# Side-chain substitutions in a minibinder against an acyl carrier protein

A binder that covers exposed hydrophobic side chains must also accommodate the charges around them. This site on an acyl carrier protein from Planctomycetota poses that problem on a largely helical surface, where nonpolar, acidic and basic residues lie side by side.

Target sequence: MAIPSQEEIFDKVREALVDALGVDEDEVTPTATLRGDLDAESIDFLDIVFRLEKAFDIKIERGELIPMDVLEDASYVSDGKVNAAGISKLKERMPFADLSGFEADPNVQNLGNQLTVQDMCNFVEYKLKKA

Starting minibinder: MDFLELARRMSNDELMEWLIRQARRALRGEISMETLIYNVEELIAYFEARAGDDEEILDFIRHLIALLEFLEEEHEERERRRRRR

Structure prediction before any mutation:
């Protein structure tokens, strides 16, 4: 019933990433990006989400981690770039993530490139506090 | 069919892990994406018919649908790239 410590969350998230991606434990640092540093692909995110649900006994709905409905909405996106209103919406939907890197180059395909291991830990903590 | 019978011998967790491995194989061209999509659609129908209000089965269906949508989007994108040539 108690929310795990930050260290416990990190350890379980690291284990899920090692299992899903086949990376070494020492590659999984808080600042490592899932796509850039750990080579996660779209199918790997499905695997990671499934493993996190089991590890923490939480339910992760489609769009909670990466809200594709925002990225596909023409009022927020033009020519593959997210506008200021879209960035504001993403910050609302993704309070667990640091979007500052994405704001600097807001191409839709770059959103997943900004997610770090720490963002994943913050996401898990966010879900556990809302449970 | 053999796919459904094999799937029924697994726990839901085992089946999902196996399906993700099949998806990775299909993405590498080792097995047919179209056949995998068809088989996942059959699994969804099988579980939907038996779910009722069983939350564990309904949750598993959610995972199968997410996988199906991923496979369909990837397959459609690959077909578009082939046609643009």
């Amino acid at each position: 019933m108690a929310i795990p410590s930050q260290e416990e969350i990190f350890d379980k998230v690291r284990e899920a990433l090692v299992d899903a991606l086949g990376v070494d434990e020492d590659e999984v640092t808080p600042t490592a990006t899932l796509r850039g540093d750990l080579d996660a692909e779209s199918i790997d995110f499905l695997d990671i989400v499934f493993r996190l649900e089991k590890a923490f006994d939480i339910k992760i709905e489609r769009g909670e981690l990466i809200p594709m409905d925002v990225l596909e909405d023409a009022s927020y996106v033009s020519d593959g770039k997210v506008n200021a209103a879209g960035i504001s919406k993403l910050k609302e939907r993704m309070p667990f993530a640091d979007l500052s890197g994405f704001e600097a180059d807001p191409n839709v395909q770059n959103l997943g490139n900004q997610l770090t291991v720490q963002d994943m830990c913050n996401f898990v903590e966010y879900k556990l506090k809302k449970a | 069919m053999d796919f459904l019978e094999l799937a029924r011998r697994m726990s839901n967790d085992e089946l999902m892990e196996w399906l993700i491995r099949q998806a990775r194989r299909a993405l590498r061209g080792e097995i047919s994406m179209e056949t995998l999509i068809y088989n996942v659609e059959e699994l969804i129908a099988y579980f939907e018919a038996r779910a009722g209000d069983d939350e564990e089965i309904l949750d598993f269906i959610r995972h199968l649908i997410a996988l199906l949508e991923f496979l369909e989007e990837e397959h459609e994108e690959r077909e578009r790239r082939r046609r643009r040539r």

All structures and binding outcomes here are computed, and none is measured. Each step alters the best design so far and is compared with it, and substitutions are carried forward only where stated. Residues belong to the binder unless labelled as the target's.

## The hydrophobic patch and its charged borders

Step 1. Upon I20->M and L67->D, the complex is predicted to form far less readily. Originally, I20 in helix 2 rests against target I43 and D47, while L67 in helix 4 grazes target I43 and L46. The variant cannot be placed reliably, so its contacts are unknown, although a carboxylate beside this nonpolar patch is plausibly costly.

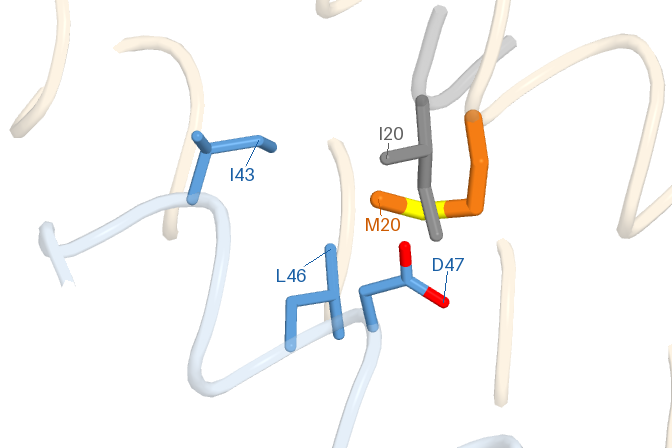
I20->M near target I43, L46 and D47, with the old side chain in gray, the new one in orange and target residues in blue. Only one of the repeated predictions is pictured each time, with dashes for its possible hydrogen bonds; the discussion ignores those that don't recur across predictions.

Step 2. Modelled engagement of the target by the R24->M, E73->S variant wanes. In helix 2, methionine keeps the contact with target I43 but gives up arginine's salt bridges to target D44 and D47 and its hydrogen bond to the backbone of target A20. In helix 4, serine loses the salt bridge to target R62. Either loss of charge pairing could be responsible.

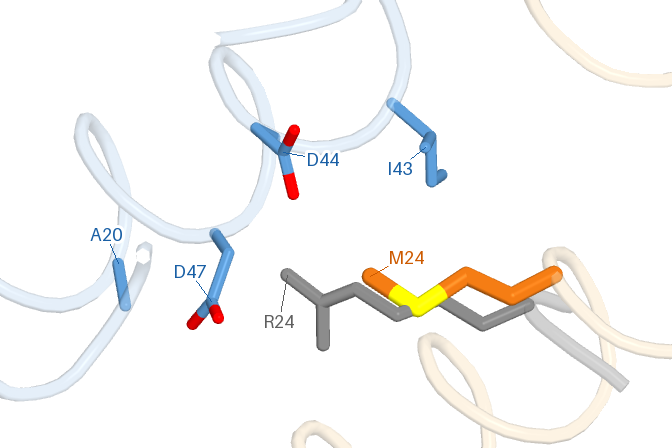
R24->M with target A20, I43, D44 and D47.

Step 3. The binder with D13->V and F70->Q is predicted to underperform the best design so far. V13 in helix 2 still meets target F50 but no longer target K54. Q70 in helix 4 lies against target S42, I43 and L46 as phenylalanine does, though an amide probably suits that surface less well. Elsewhere, R24 leaves target I43, while A66 and L67 gain contacts.

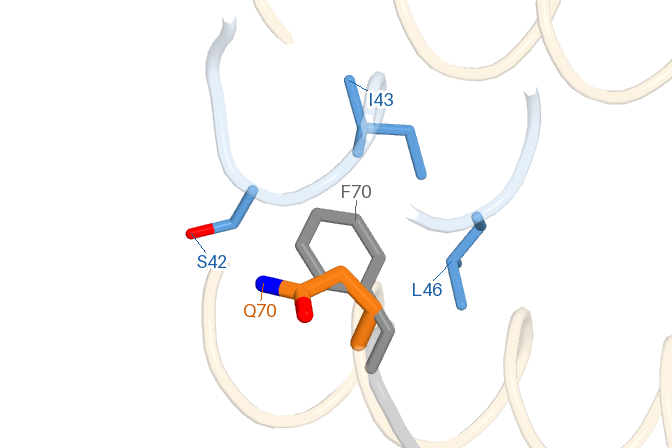
F70->Q with target S42, I43 and L46.

Step 4. Together, E17->D and D59->N leave predicted binding essentially unmoved. Position 17 in helix 2, previously without a stable partner, pairs with target R51 but also approaches the negative charge of target D47. In helix 4, N59 removes a negative charge near target E53. These effects may be small or may cancel.

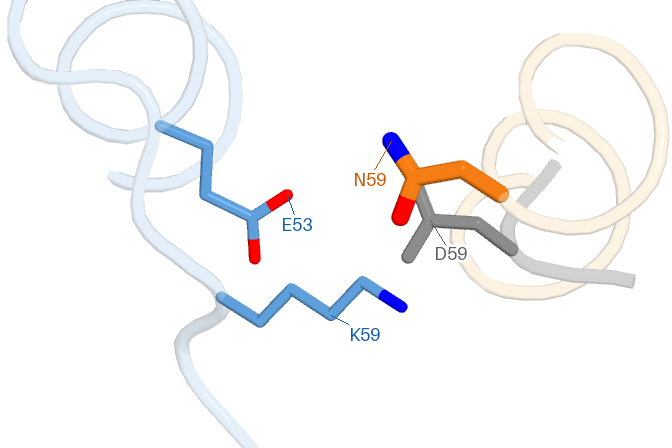
D59->N with target E53 and K59.

Step 5. Relative to the best design so far, D13->E and L27->R make a poorer predicted binder. E13 gains a salt bridge to target K54, and R27 in helix 2 gains one to target E41. However, leucine's contact with target I43 disappears, as does the hydrogen bond from R24 to target A20. Ion pairs at the periphery may not repay those losses.

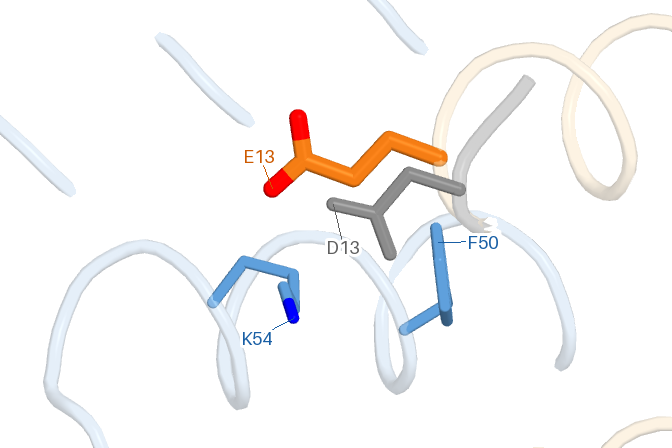
D13->E with target F50 and K54.

## Helices 2 and 4 along the target helix

Step 6. Upon E34->R and H63->Q, the complex is predicted to form more readily, and both substitutions are carried forward. Position 34 in helix 3 has no lasting target contact before or after. Q63 in helix 4 keeps histidine's contact with target F50 and its hydrogen bond to target E53. I20 and A66 now reach target F50, L67 settles on target L46, and D59 no longer sits near target E53. The flexible amide may allow closer seating, but its effect is not separated from that of R34.

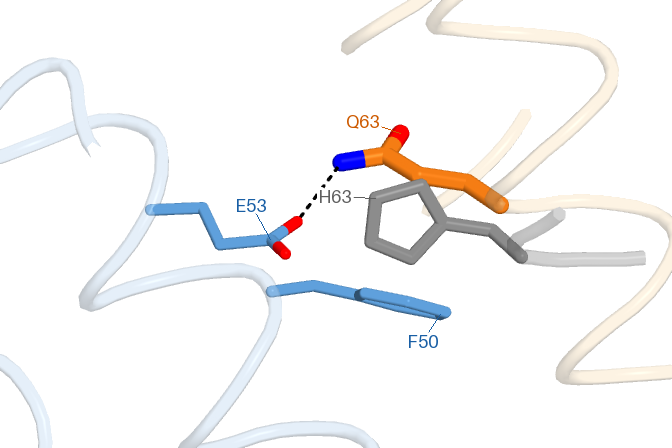
H63->Q with target F50 and E53.

Step 7. Computed engagement by the R24->E, E73->D variant falls sharply. E24 loses all of arginine's interactions and only brushes target L46 and R62, while I20 leaves target F50. The shorter D73 no longer pairs with target R62. Repulsion between E24 and target D44 and D47 could explain why the decline exceeds that of step 2.

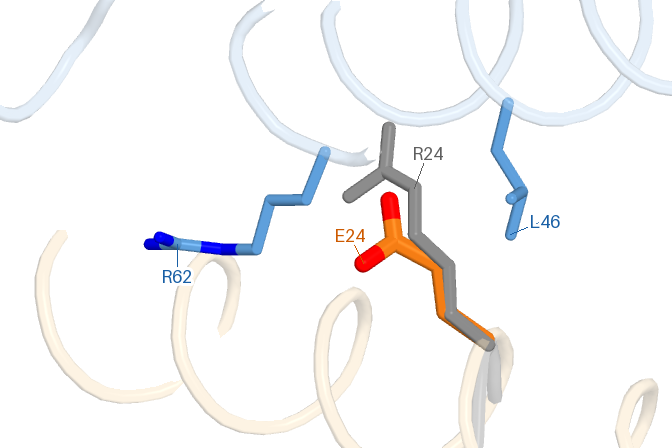
R24->E with target L46 and R62, the old binder superposed on the new pose.

Step 8. The binder with L27->N and E73->N is expected to bind less well than the best design so far. N27 makes only a glancing contact with target I43, and neutral N73 loses the salt bridge to target R62. Reduced nonpolar coverage and lost charge pairing may both contribute.

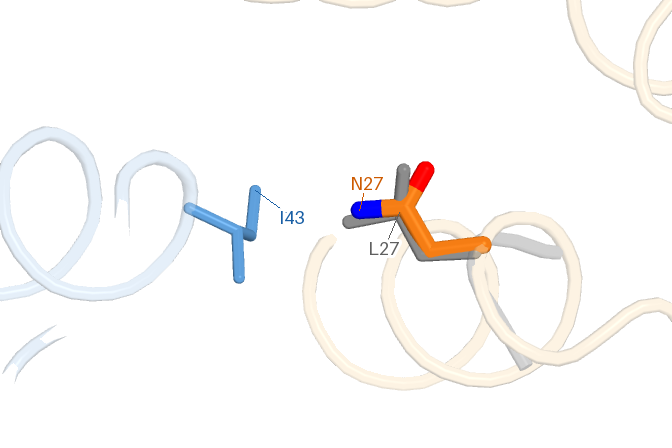
L27->N with target I43.

Step 9. Together, Q63->E and F70->M push predicted binding steeply downward. E63 replaces a hydrogen bond to target E53 with a like charge, and M70 retains target I43 but not target S42 or L46. Binder R62 also loses its salt bridge to target E53, and A66 leaves target F50. Repulsion and the loss of a broad aromatic face may together loosen helix 4.

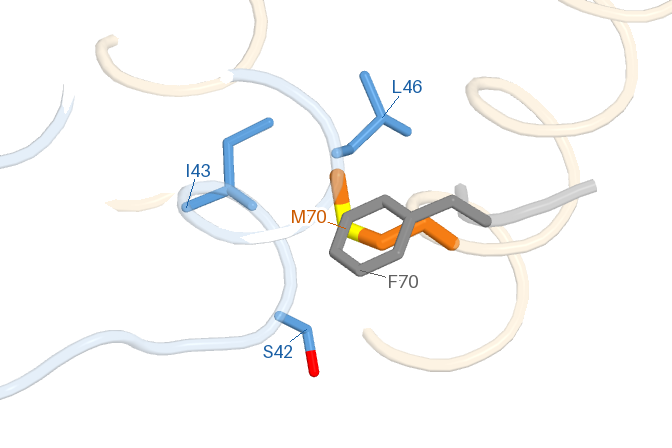
F70->M with target S42, I43 and L46.

Step 10. Relative to the best design so far, A66->M and R85->Q make a better predicted binder, and both are carried forward. Alanine in helix 4 meets only target F50, whereas methionine spans target L46 and F50. The terminal residue 85 has no stable target contact in either form, and D59 returns to the vicinity of target E53. Added hydrophobic burial is a plausible cause, though this pair does not isolate it.

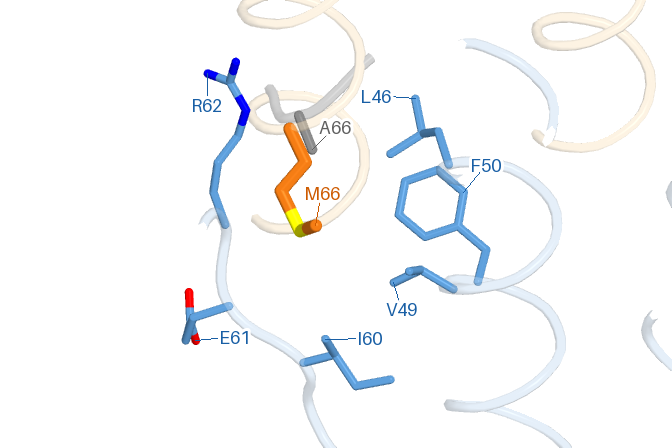
A66->M with target L46, V49, F50, I60, E61 and R62.

## Around target L46, F50 and E53

Step 11. Upon M66->V and L67->Y, the modelled complex forms far less readily. Both original residues lie against target L46, and M66 also covers target F50. No dependable arrangement emerges for the variant, so contacts cannot explain the result. Valine's weak helix propensity and tyrosine's bulk are possible causes.

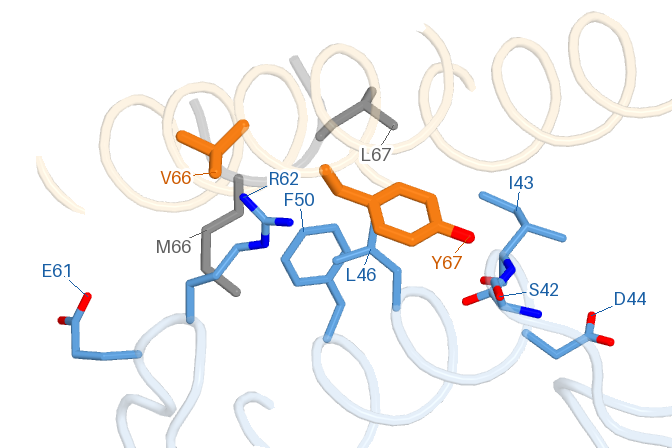
M66->V and L67->Y superposed on the earlier design's pose, with target S42, I43, D44, L46, F50, E61 and R62.

Step 12. Predicted engagement by the D59->N, M66->A variant persists about unchanged. N59 removes the like charge near target E53, while A66 gives up target L46 and touches target F50 and R62. Charge relief may offset the lost packing, or methionine may matter less than step 10 suggests. D59 and M66 are retained.

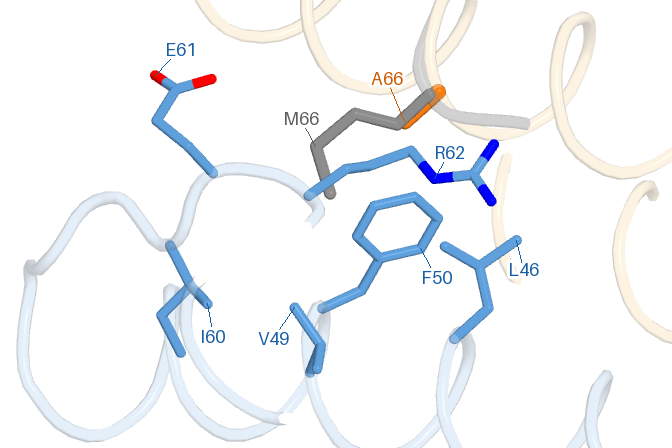
M66->A with target L46, V49, F50, I60, E61 and R62.

Step 13. The binder with D59->N and Q63->F is predicted to fall far short of the best design so far. F63 contacts target L46, V49, F50 and E53 but cannot make glutamine's hydrogen bond. Meanwhile, I20 loses target F50, F70 loses target L46, and binder R62 loses target K59. Because D59->N is tolerated in steps 4 and 12, the ring is the likelier cause, perhaps by displacing its neighbours.

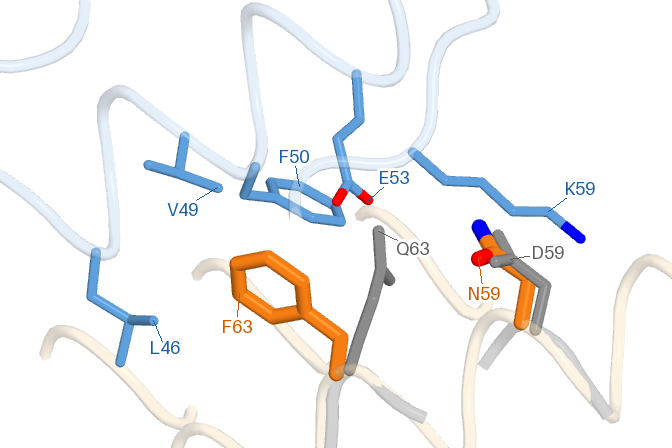
Q63->F and D59->N with target L46, V49, F50, E53 and K59.

Step 14. In effect, Q63->N and E74->Q move computed binding in neither direction. The shorter amide still meets target F50 and hydrogen-bonds to target E53, suggesting that the functional group matters more than its exact reach. Position 74 in helix 4, previously free of the target, only skims target S42.

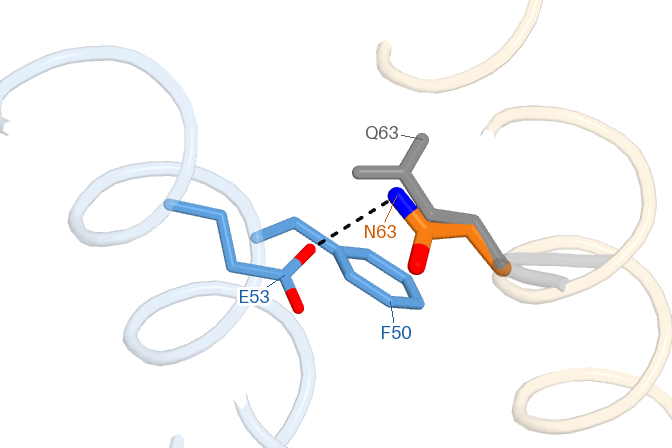
Q63->N with target F50 and E53.

Step 15. Relative to the best design so far, M1->S and E17->D give a roughly equivalent predicted binder. Residue 1 has no persistent target contact, and either acid at position 17 only grazes target R51, consistent with peripheral roles.

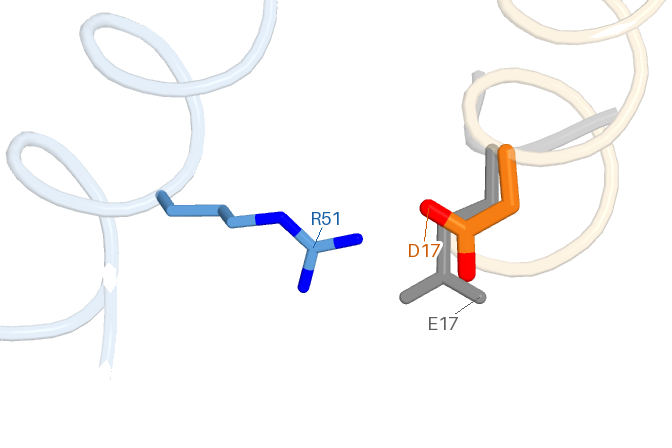
E17->D with target R51.

Step 16. Upon M16->W and D59->E, the complex is predicted to form less readily. In helix 2, W16 keeps methionine's contact with target F50, reaches target L46 and hydrogen-bonds to target D47. E59 pairs with target K59 but remains near target E53. Although R28 gains a salt bridge to target E41, D13, I20 and R24 lose contacts with target K54, F50 and A20, respectively. The large indole may shift helix 2.

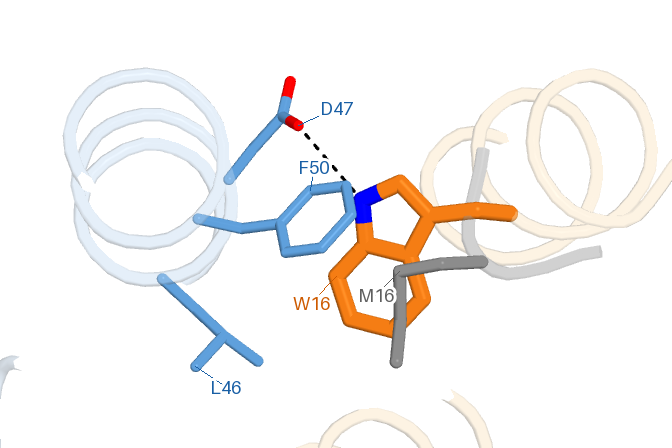
M16->W with target L46, D47 and F50.

## The whole interface

The best design overall comes from step 10 and carries E34->R, H63->Q, A66->M and R85->Q. It is predicted to bind far better than the starting design, with a confidently modelled interface.

Final sequence: MDFLELARRMSNDELMEWLIRQARRALRGEISMRTLIYNVEELIAYFEARAGDDEEILDFIRQLIMLLEFLEEEHEERERRRRRQ

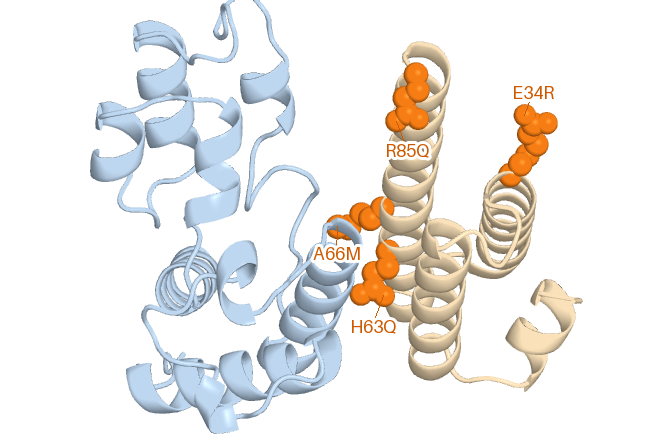
The final complex, with the target in pale blue, the binder in pale orange and side chains that differ from the start as orange spheres.

The predictions favor a nonpolar centre edged with complementary polar groups, although paired substitutions leave individual contributions uncertain. I20, A23, L27 and F70 cover target I43, while M16, I20, M66, L67 and F70 cover target L46 and F50 between them. Alanine also appears acceptable at position 66, at least alongside N59. At the edges, the models favor arginine at 24 for target D44 and D47, glutamate at 73 for target R62, and a neutral amide at 63 for target E53. D13, R62 and E69 add salt bridges to target K54, E53 and R62, respectively.

The same predictions argue against removing or reversing the charge at 24, shortening or neutralizing E73, replacing L27, L67 or F70 with more polar residues, and placing an acid at 63. Large aromatics at 16 or 63 also appear unfavorable, since their new contacts come with the loss of established ones.